Designing a minibinder against a bacterial Cupin 2 conserved barrel domain protein

Target sequence: MWERRPRRDTLFRDVDVAPTKSFAATGRSNERLAMEFLNDEQFKVLSNPGVISTQLLSPHNSLSERVTLTRVVVAPGAVQKRHTHASSEQIWIAVEGRGTLLLADEATHPIAAGDVVRFADGDVHGFINDSEADFVYLSVTSPPINFSYAYKQEGAVR

Starting binder: VEENLRSLISDYRESLELIVSRGEAEGASEEEVLRHLRNAEAIFRRSLPEFEAAVENGTAPDHAQ

Folding the sequences together gives this model.
């Protein structure tokens, strides 16, 4: 399905010329690759028990050098263990629901829809959905990290 | 090999394929393609210590990003 989407092909036309430094014969050099219009056919879905992370903009579907963007859904009772990212900051934008951030030194902090939290490089962060409804957030990570290492399943869920 | 490591490698391969296919379709310069290839490598290199830390801490890769 998502492999069949050729929208990018219309942006990458005219490369049948042997590319020994040649550009398209008449066009300007395309030194920056074109903007990206992504949809759900291109999103990779990763999952752990009670956690679904949809890769909205990540290395498999985007050439962004600056960010990874994900949408994460955490079911009631699910836990994301405390961890850090040594060389990337991460911003959470809470979209729906509420829960509790798990921070350094066993500290905690409530978070709810409408809230924003920024984790600098090395900040300890985790989360527990101690409510009775899904918690949904968007996560921006800069510079990009490929998060497939953090999930047990790819594309198998929902 | 671990499913998580396999997924990381697969995503890296997909990013390289994306760079080449878009570069060909848009007539990108060799220099721009190379820059994106270096960035894909940087992302992969940054992600390896993340995976290694998760394994070392005994936290199965069942935590978020």
């Amino acid at each position: 399905m998502w492999e069949r989407r050729p929208r990018r092909d219309t942006l990458f036309r005219d490369v049948d010329v042997a590319p020994t430094k040649s550009f398209a014969a008449t066009g300007r050099s395309n030194e920056r690759l074109a903007m990206e219009f992504l949809n759900d056919e291109q999103f990779k879905v990763l999952s752990n028990p009670g956690v679904i992370s949809t890769q909205l903009l990540s290395p498999h579907n985007s050439l962004s050098e600056r960010v990874t963007l994900t949408r994460v859904v955490v079911a009631p009772g699910a836990v994301q263990k405390r961890h850090t990212h040594a060389s990337s900051e991460q911003i959470w934008i809470a979209v729906e629901g509420r829960g509790t951030l798990l921070l350094a030194d066993e500290a905690t902090h409530p978070i709810a829809a409408g809230d924003v939290v920024r984790f600098a490089d090395g900040d300890v962060h985790g989360f527990i959905n101690d409510s009775e409804a899904d918690f949904v957030y968007l996560s921006v990570t800069s510079p990009p990290i490929n998060f497939s290492y953090a999930y047990k399943q790819e594309g198998a869920v929902r | 090999v671990e499913e998580n490591l396999r997924s990381l490698i697969s995503d890296y391969r997909e990013s390289l394929e994306l760079i080449v296919s878009r570069g060909e379709a848009e007539g990108a310069s060799e220099e721009e393609v190379l820059r994106h290839l270096r960035n894909a490598e940087a992302i992969f290199r940054r992600s390896l210590p993340e995976f290694e830390a998760a394994v070392e801490n005994g936290t199965a890769p069942d935590h978020a990003q």

All structures and effects on binding described here come from computational prediction, not laboratory measurement.

1. What follows from A25K in the binder's first helix and A28M in the loop after it? The design ranks about the same, and neither substitution is kept. Both alanines only graze the target. K25 finds no steady partner and M28 merely brushes target L63, so the longer side chains seem to have little to grip.

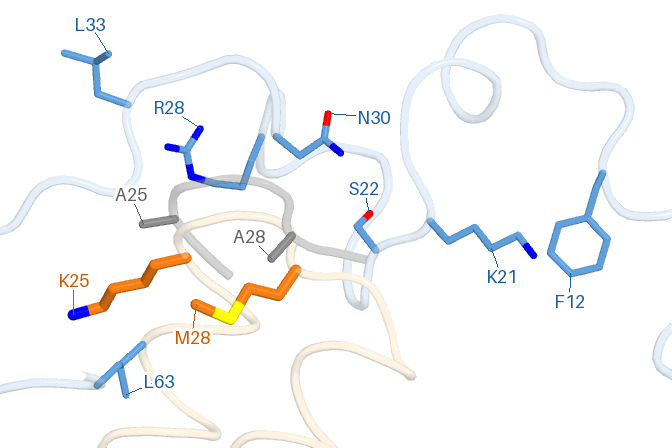
A28M and A25K near target L33 and L63, with old side chains gray, new ones orange and target residues blue. The close-ups each come from a single predicted structure, whose polar contacts are dashed; the description keeps to bonds found in a majority of the models.

2. How does the binder fare with E50->D in the second helix and P61->G in the tail? The predicted gain is large, and both substitutions are carried forward. D50 keeps the hydrogen bond to target H85 and trades contacts with I145 and Y149 for a bond to the A86 backbone. Where proline rested against target A150, G61 bonds backbone to backbone with Y149. Glycine's flexibility may permit this, though either substitution could drive the gain.

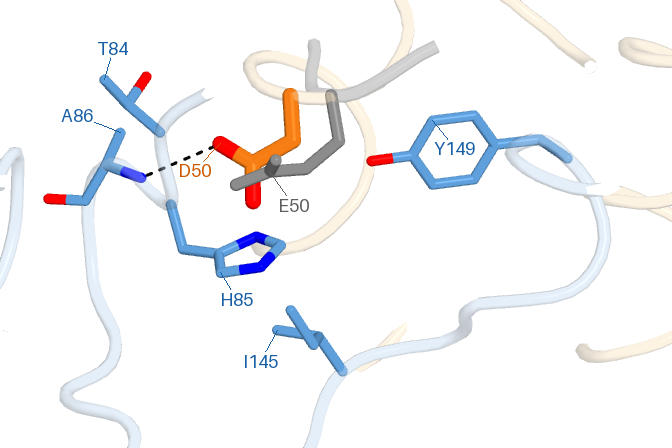
E50->D with target H85, A86, I145 and Y149.

3. What do D62->E and Q65->P do in the tail? The ranking is essentially unchanged, so neither is adopted. E62 retains the salt bridges to target K81 and K152 and adds a backbone bond with A150. P65 gives up glutamine's hydrogen bonds to target S53, T70 and Y151 but lies against H85, F147, A150 and Y151. These exchanges may cancel out.

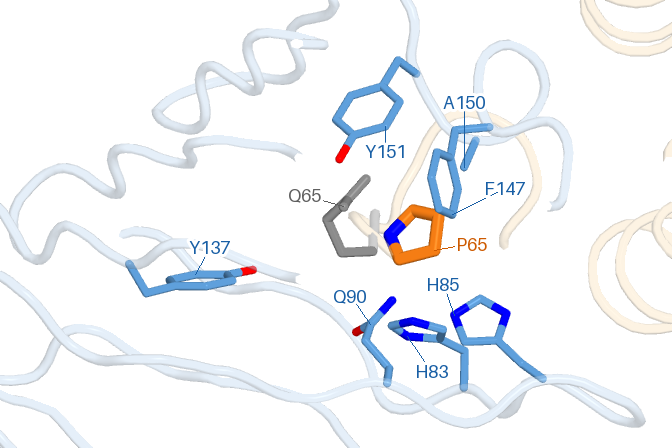
Q65->P with target H85, F147, A150 and Y151.

4. What happens with R35->M, F44->M and S47->V in the second helix? The predicted effect is negative. M35 still touches target E65 but cannot form arginine's salt bridge, and M44 has no steady contact. V47 meets target I145 and Y149 at the expense of serine's hydrogen bond to the N146 backbone. The added nonpolar contact may not repay the lost polar bonds.

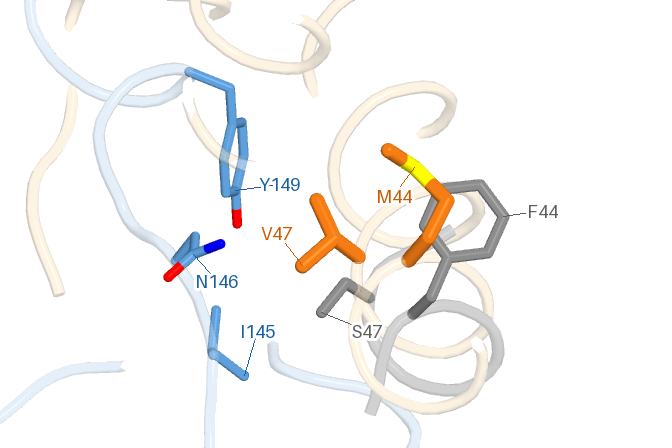
S47->V and F44->M with target I145, N146 and Y149.

5. How do I43->V and F51->L, in the same helix, compare with the best design so far? The variant ranks lower. V43 keeps isoleucine's contacts with target P59, P144 and I145 and adds N146, while L51 still meets Y149. These contacts do not explain the loss, though smaller side chains may fill the space less well.

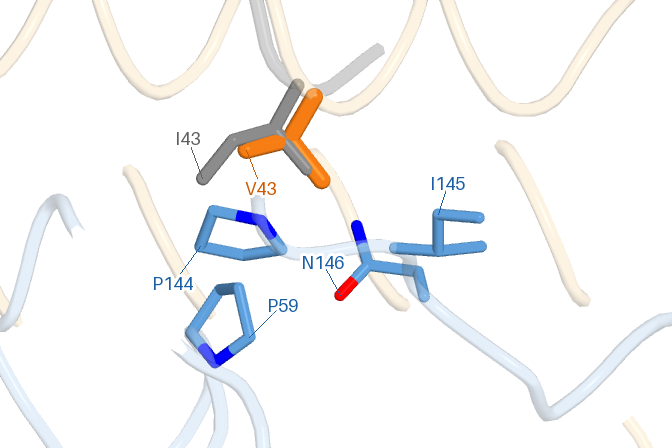
I43->V with target P59, P144, I145 and N146.

6. What comes of D11->N and A25->S in the first helix, with R46->F in the second? A large predicted loss results. Neutral N11 has only a hydrogen bond to target K44, where aspartate had a salt bridge. F46 loses arginine's contacts with target S87, P143 and I145 and its bond to the P144 backbone. Position 25 stays clear of the target, making the other two likelier causes.

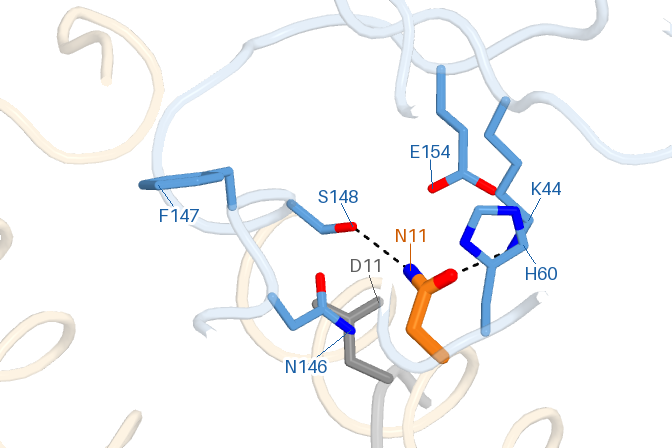
D11->N with target K44, N146 and S148.

7. What if H36->R in the second helix accompanies D62->E and Q65->P? This design ranks higher, and all three are kept. E62 bridges to target K81 and bonds with the A150 backbone, while P65 replaces glutamine's side-chain hydrogen bonds with contacts around H83, H85 and F147. That pair was neutral in step 3, which points to R36 as the difference. Its contacts do not show why: it stays against target L63 and loses histidine's bond to E65.

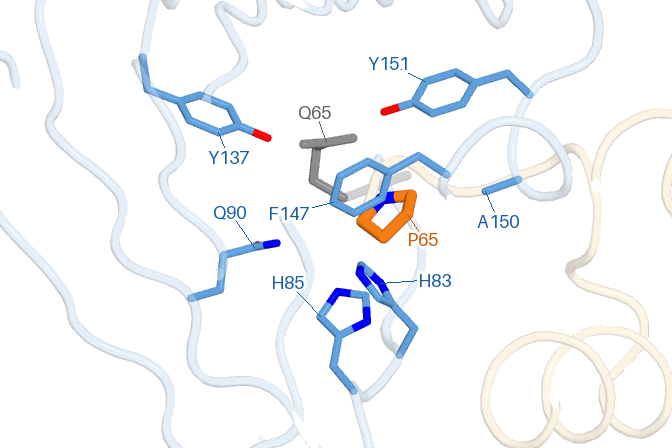
Q65->P with target H83, H85, F147, A150 and Y151.

8. What is the effect of N4->L and E26->V, at opposite ends of the first helix? The design ranks far lower. L4 still touches target Y149, but its side chain cannot make asparagine's hydrogen bond to that residue's backbone. Position 26 only skims the target before and after. The missing bond may contribute, as may binder D11 losing its bonds to the target's F147 and S148 backbone.

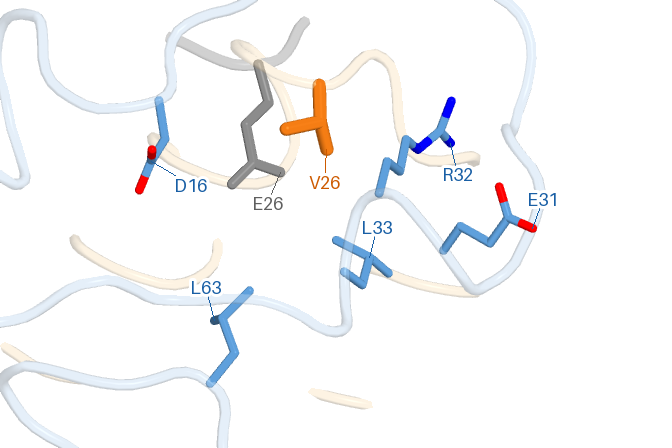
E26->V with target L33 and L63.

9. How do R46->Q in the second helix and E62->F in the tail turn out? There is a predicted loss, and the binder shifts position. Q46 retains only target S87, letting go of P143, P144 and I145. F62 lies against target K81 and makes backbone bonds, but has no charge for a salt bridge. As in step 6, arginine's reach at position 46 may be missed.

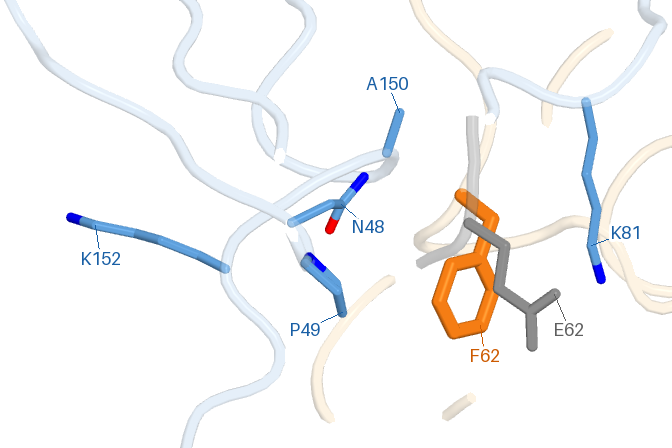
E62->F with target K81, A150 and K152.

10. What about D50->S in the second helix with A64->D in the tail? The predicted effect is strongly negative, and the pose moves. S50 touches target Y149 but loses the bonds to H85 and A86, perhaps because it is too short. D64 leaves alanine's partners, target Q80 and Y151, for H83, and its charge may be hard to accommodate there.

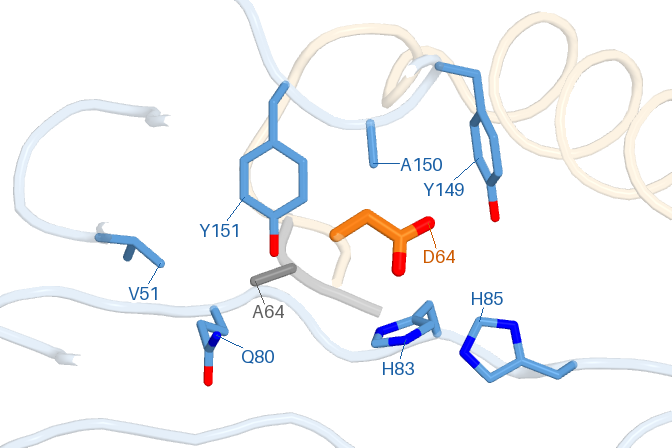
A64->D with target Q80, H83 and Y151.

11. Where do S47->R and D50->V in the second helix leave the design? It ranks far lower. The model cannot place this binder reliably, so its new contacts are unknown. S47 had bonded to the target's N146 backbone and D50 to H85 and A86. Arginine might crowd the first site, and valine's side chain cannot hydrogen bond at the second.

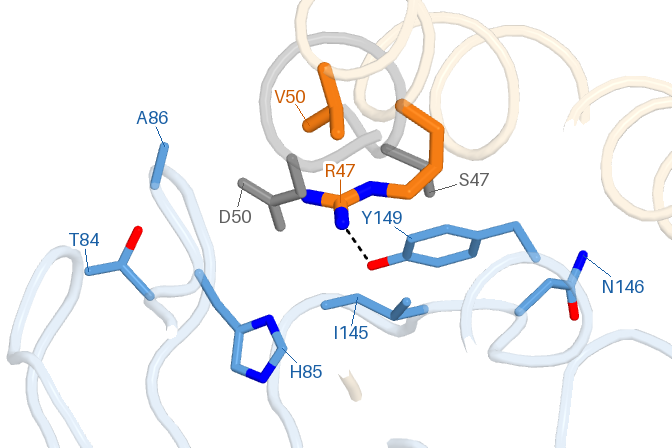
S47->R and D50->V with target H85, A86 and N146.

12. What do T59->I and A64->G bring to the tail? They bring a predicted gain and join the best design so far. Threonine hardly reached target K81, whereas I59 rests against both K81 and H83. G64 exchanges alanine's contacts with target Q80 and Y151 for a backbone bond to H83. Binder E62 also regains its salt bridge to K152, suggesting that together the substitutions seat the tail better.

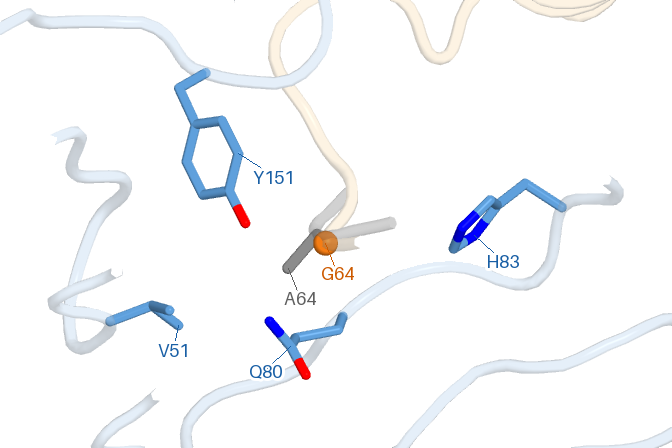
A64->G with target Q80, H83 and Y151.

13. What happens when D50->E, E62->D and P65->Q restore three starting residues? The predicted loss is large, and the binder shifts. E50 and D62 keep their predecessors' partners, E50 adds a bond to target Y149, and Q65 adds bonds to S53, T70, S139 and Y151. More hydrogen bonds thus need not mean a higher rank. Steps 2 and 3 hint that length at position 50 matters, but no variant isolates it.

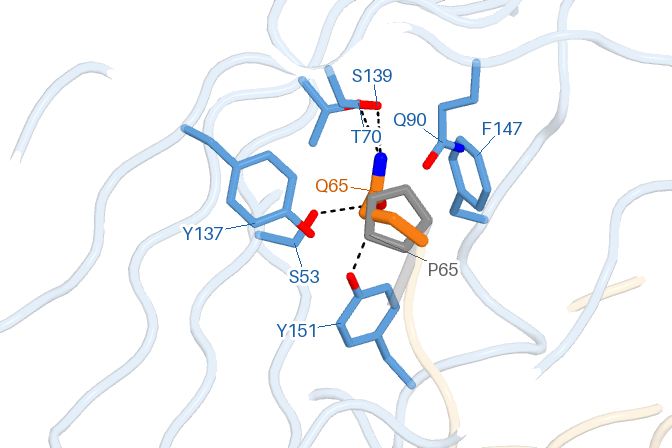
P65->Q with target S53, T70, S139 and Y151.

14. How does the second helix take I43->K and F44->Y? The variant ranks far lower. K43 stays against target P59 and P144 but loses I145, and Y44 lacks even phenylalanine's faint contact with N146. Placing a charge on this nonpolar patch is a plausible cost, though tyrosine could also disturb the binder's own core.

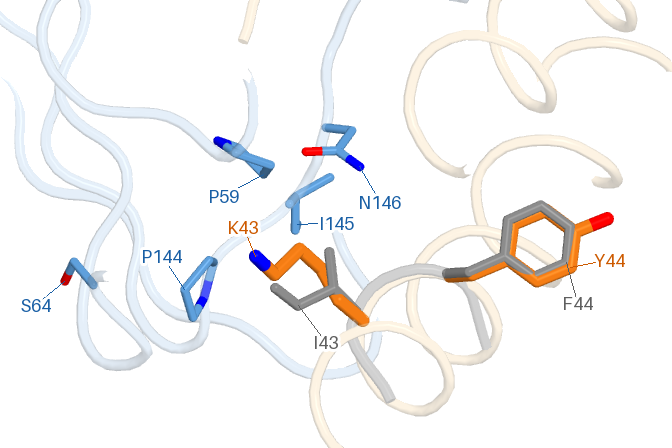
I43->K and F44->Y with target P59, P144, I145 and N146.

15. What results from D11->E in the first helix and A28->E in the following loop? The predicted effect is sharply negative. E11 keeps the hydrogen bonds to target F147 and S148 but loses the salt bridge to K44. E28 finds no steady partner, where alanine grazed target E31. Together with step 6, this suggests that position 11 needs aspartate's length as well as its charge.

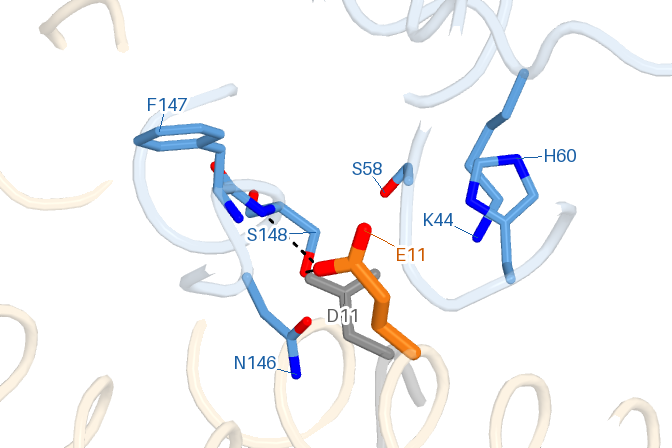
D11->E with target K44, F147 and S148.

16. What of A25->S in the first helix, with R35->E and N39->K in the second? A large predicted loss follows. S25, like alanine, has no steady contact. E35 loses arginine's salt bridge to target E65, while K39 forms one where asparagine only touched. The new bridge does not rescue the design, perhaps because E35 puts a like charge in the same neighborhood.

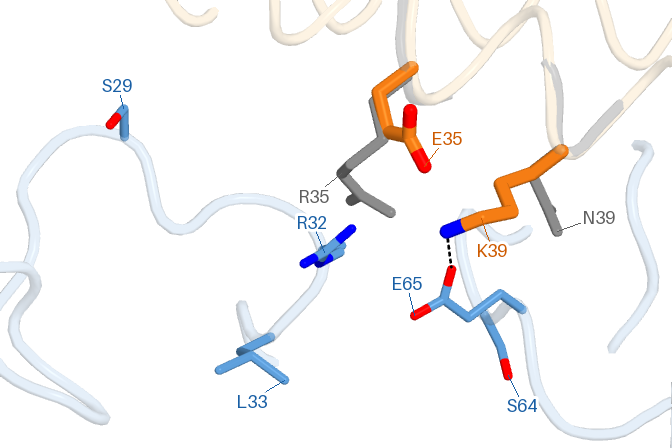
N39->K and R35->E with target S64 and E65.

17. How do L18->D in the first helix and P65->A at the tail's tip perform? The design ranks much lower, with a shifted pose. D18 loses leucine's hold on target N61, S62 and L63. A65 keeps most of the backbone bonds and still meets target F147, but no longer reaches V72, Y137 or S139. Both substitutions remove nonpolar contact, which probably underlies the loss.

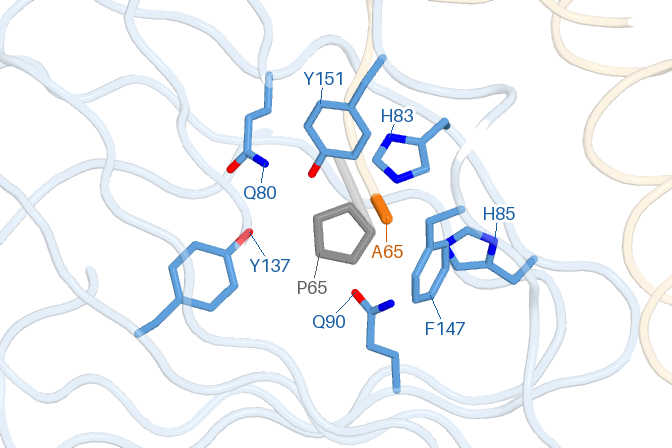
P65->A with target H83, H85, Y137 and F147.

The best design overall comes from step 12. It carries H36->R, E50->D, T59->I, P61->G, D62->E, A64->G and Q65->P, ranks far above the start, and has a confidently predicted interface.

Final binder: VEENLRSLISDYRESLELIVSRGEAEGASEEEVLRRLRNAEAIFRRSLPDFEAAVENGIAGEHGP

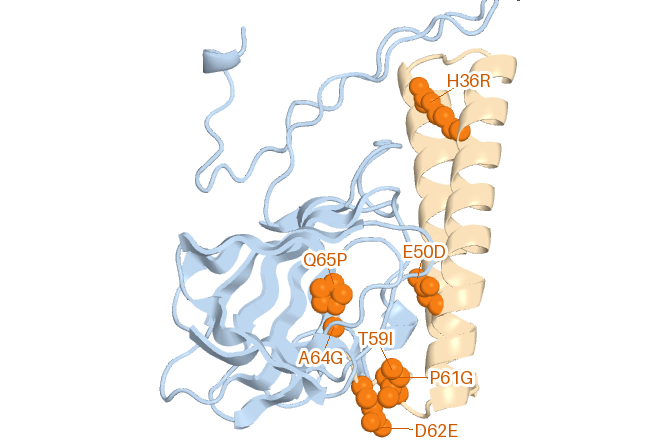
The final complex, with the target pale blue, the binder pale orange and side chains that differ from the start as orange spheres.

What does this target want from a binder? Since substitutions came in groups, individual preferences remain inferences. On the first helix, the predictions favor N4 bonding to the target's Y149 backbone, a short acidic D11 between target K44 and S148, and nonpolar L18 against L63. On the second, they favor arginines at 35 and 36 near target E65 and L63, and hydrophobic I43 and long R46 along target P143 to I145. Compact polar S47 and D50 serve the target's N146 backbone and H85.

In the tail, the predictions favor nonpolar I59 against target K81 and H83, glycines at 61 and 64 making backbone bonds, and an acid at 62 for K81 and K152. P65 sits among target V72, Y137 and F147, with backbone bonds to H83, H85, Q90 and H125. The predictions disfavor variants that put charge at 18, 43 or 64, remove it at 11, 35, 46 or 62, or replace the polar residues at 4, 47 and 50 with hydrophobic ones.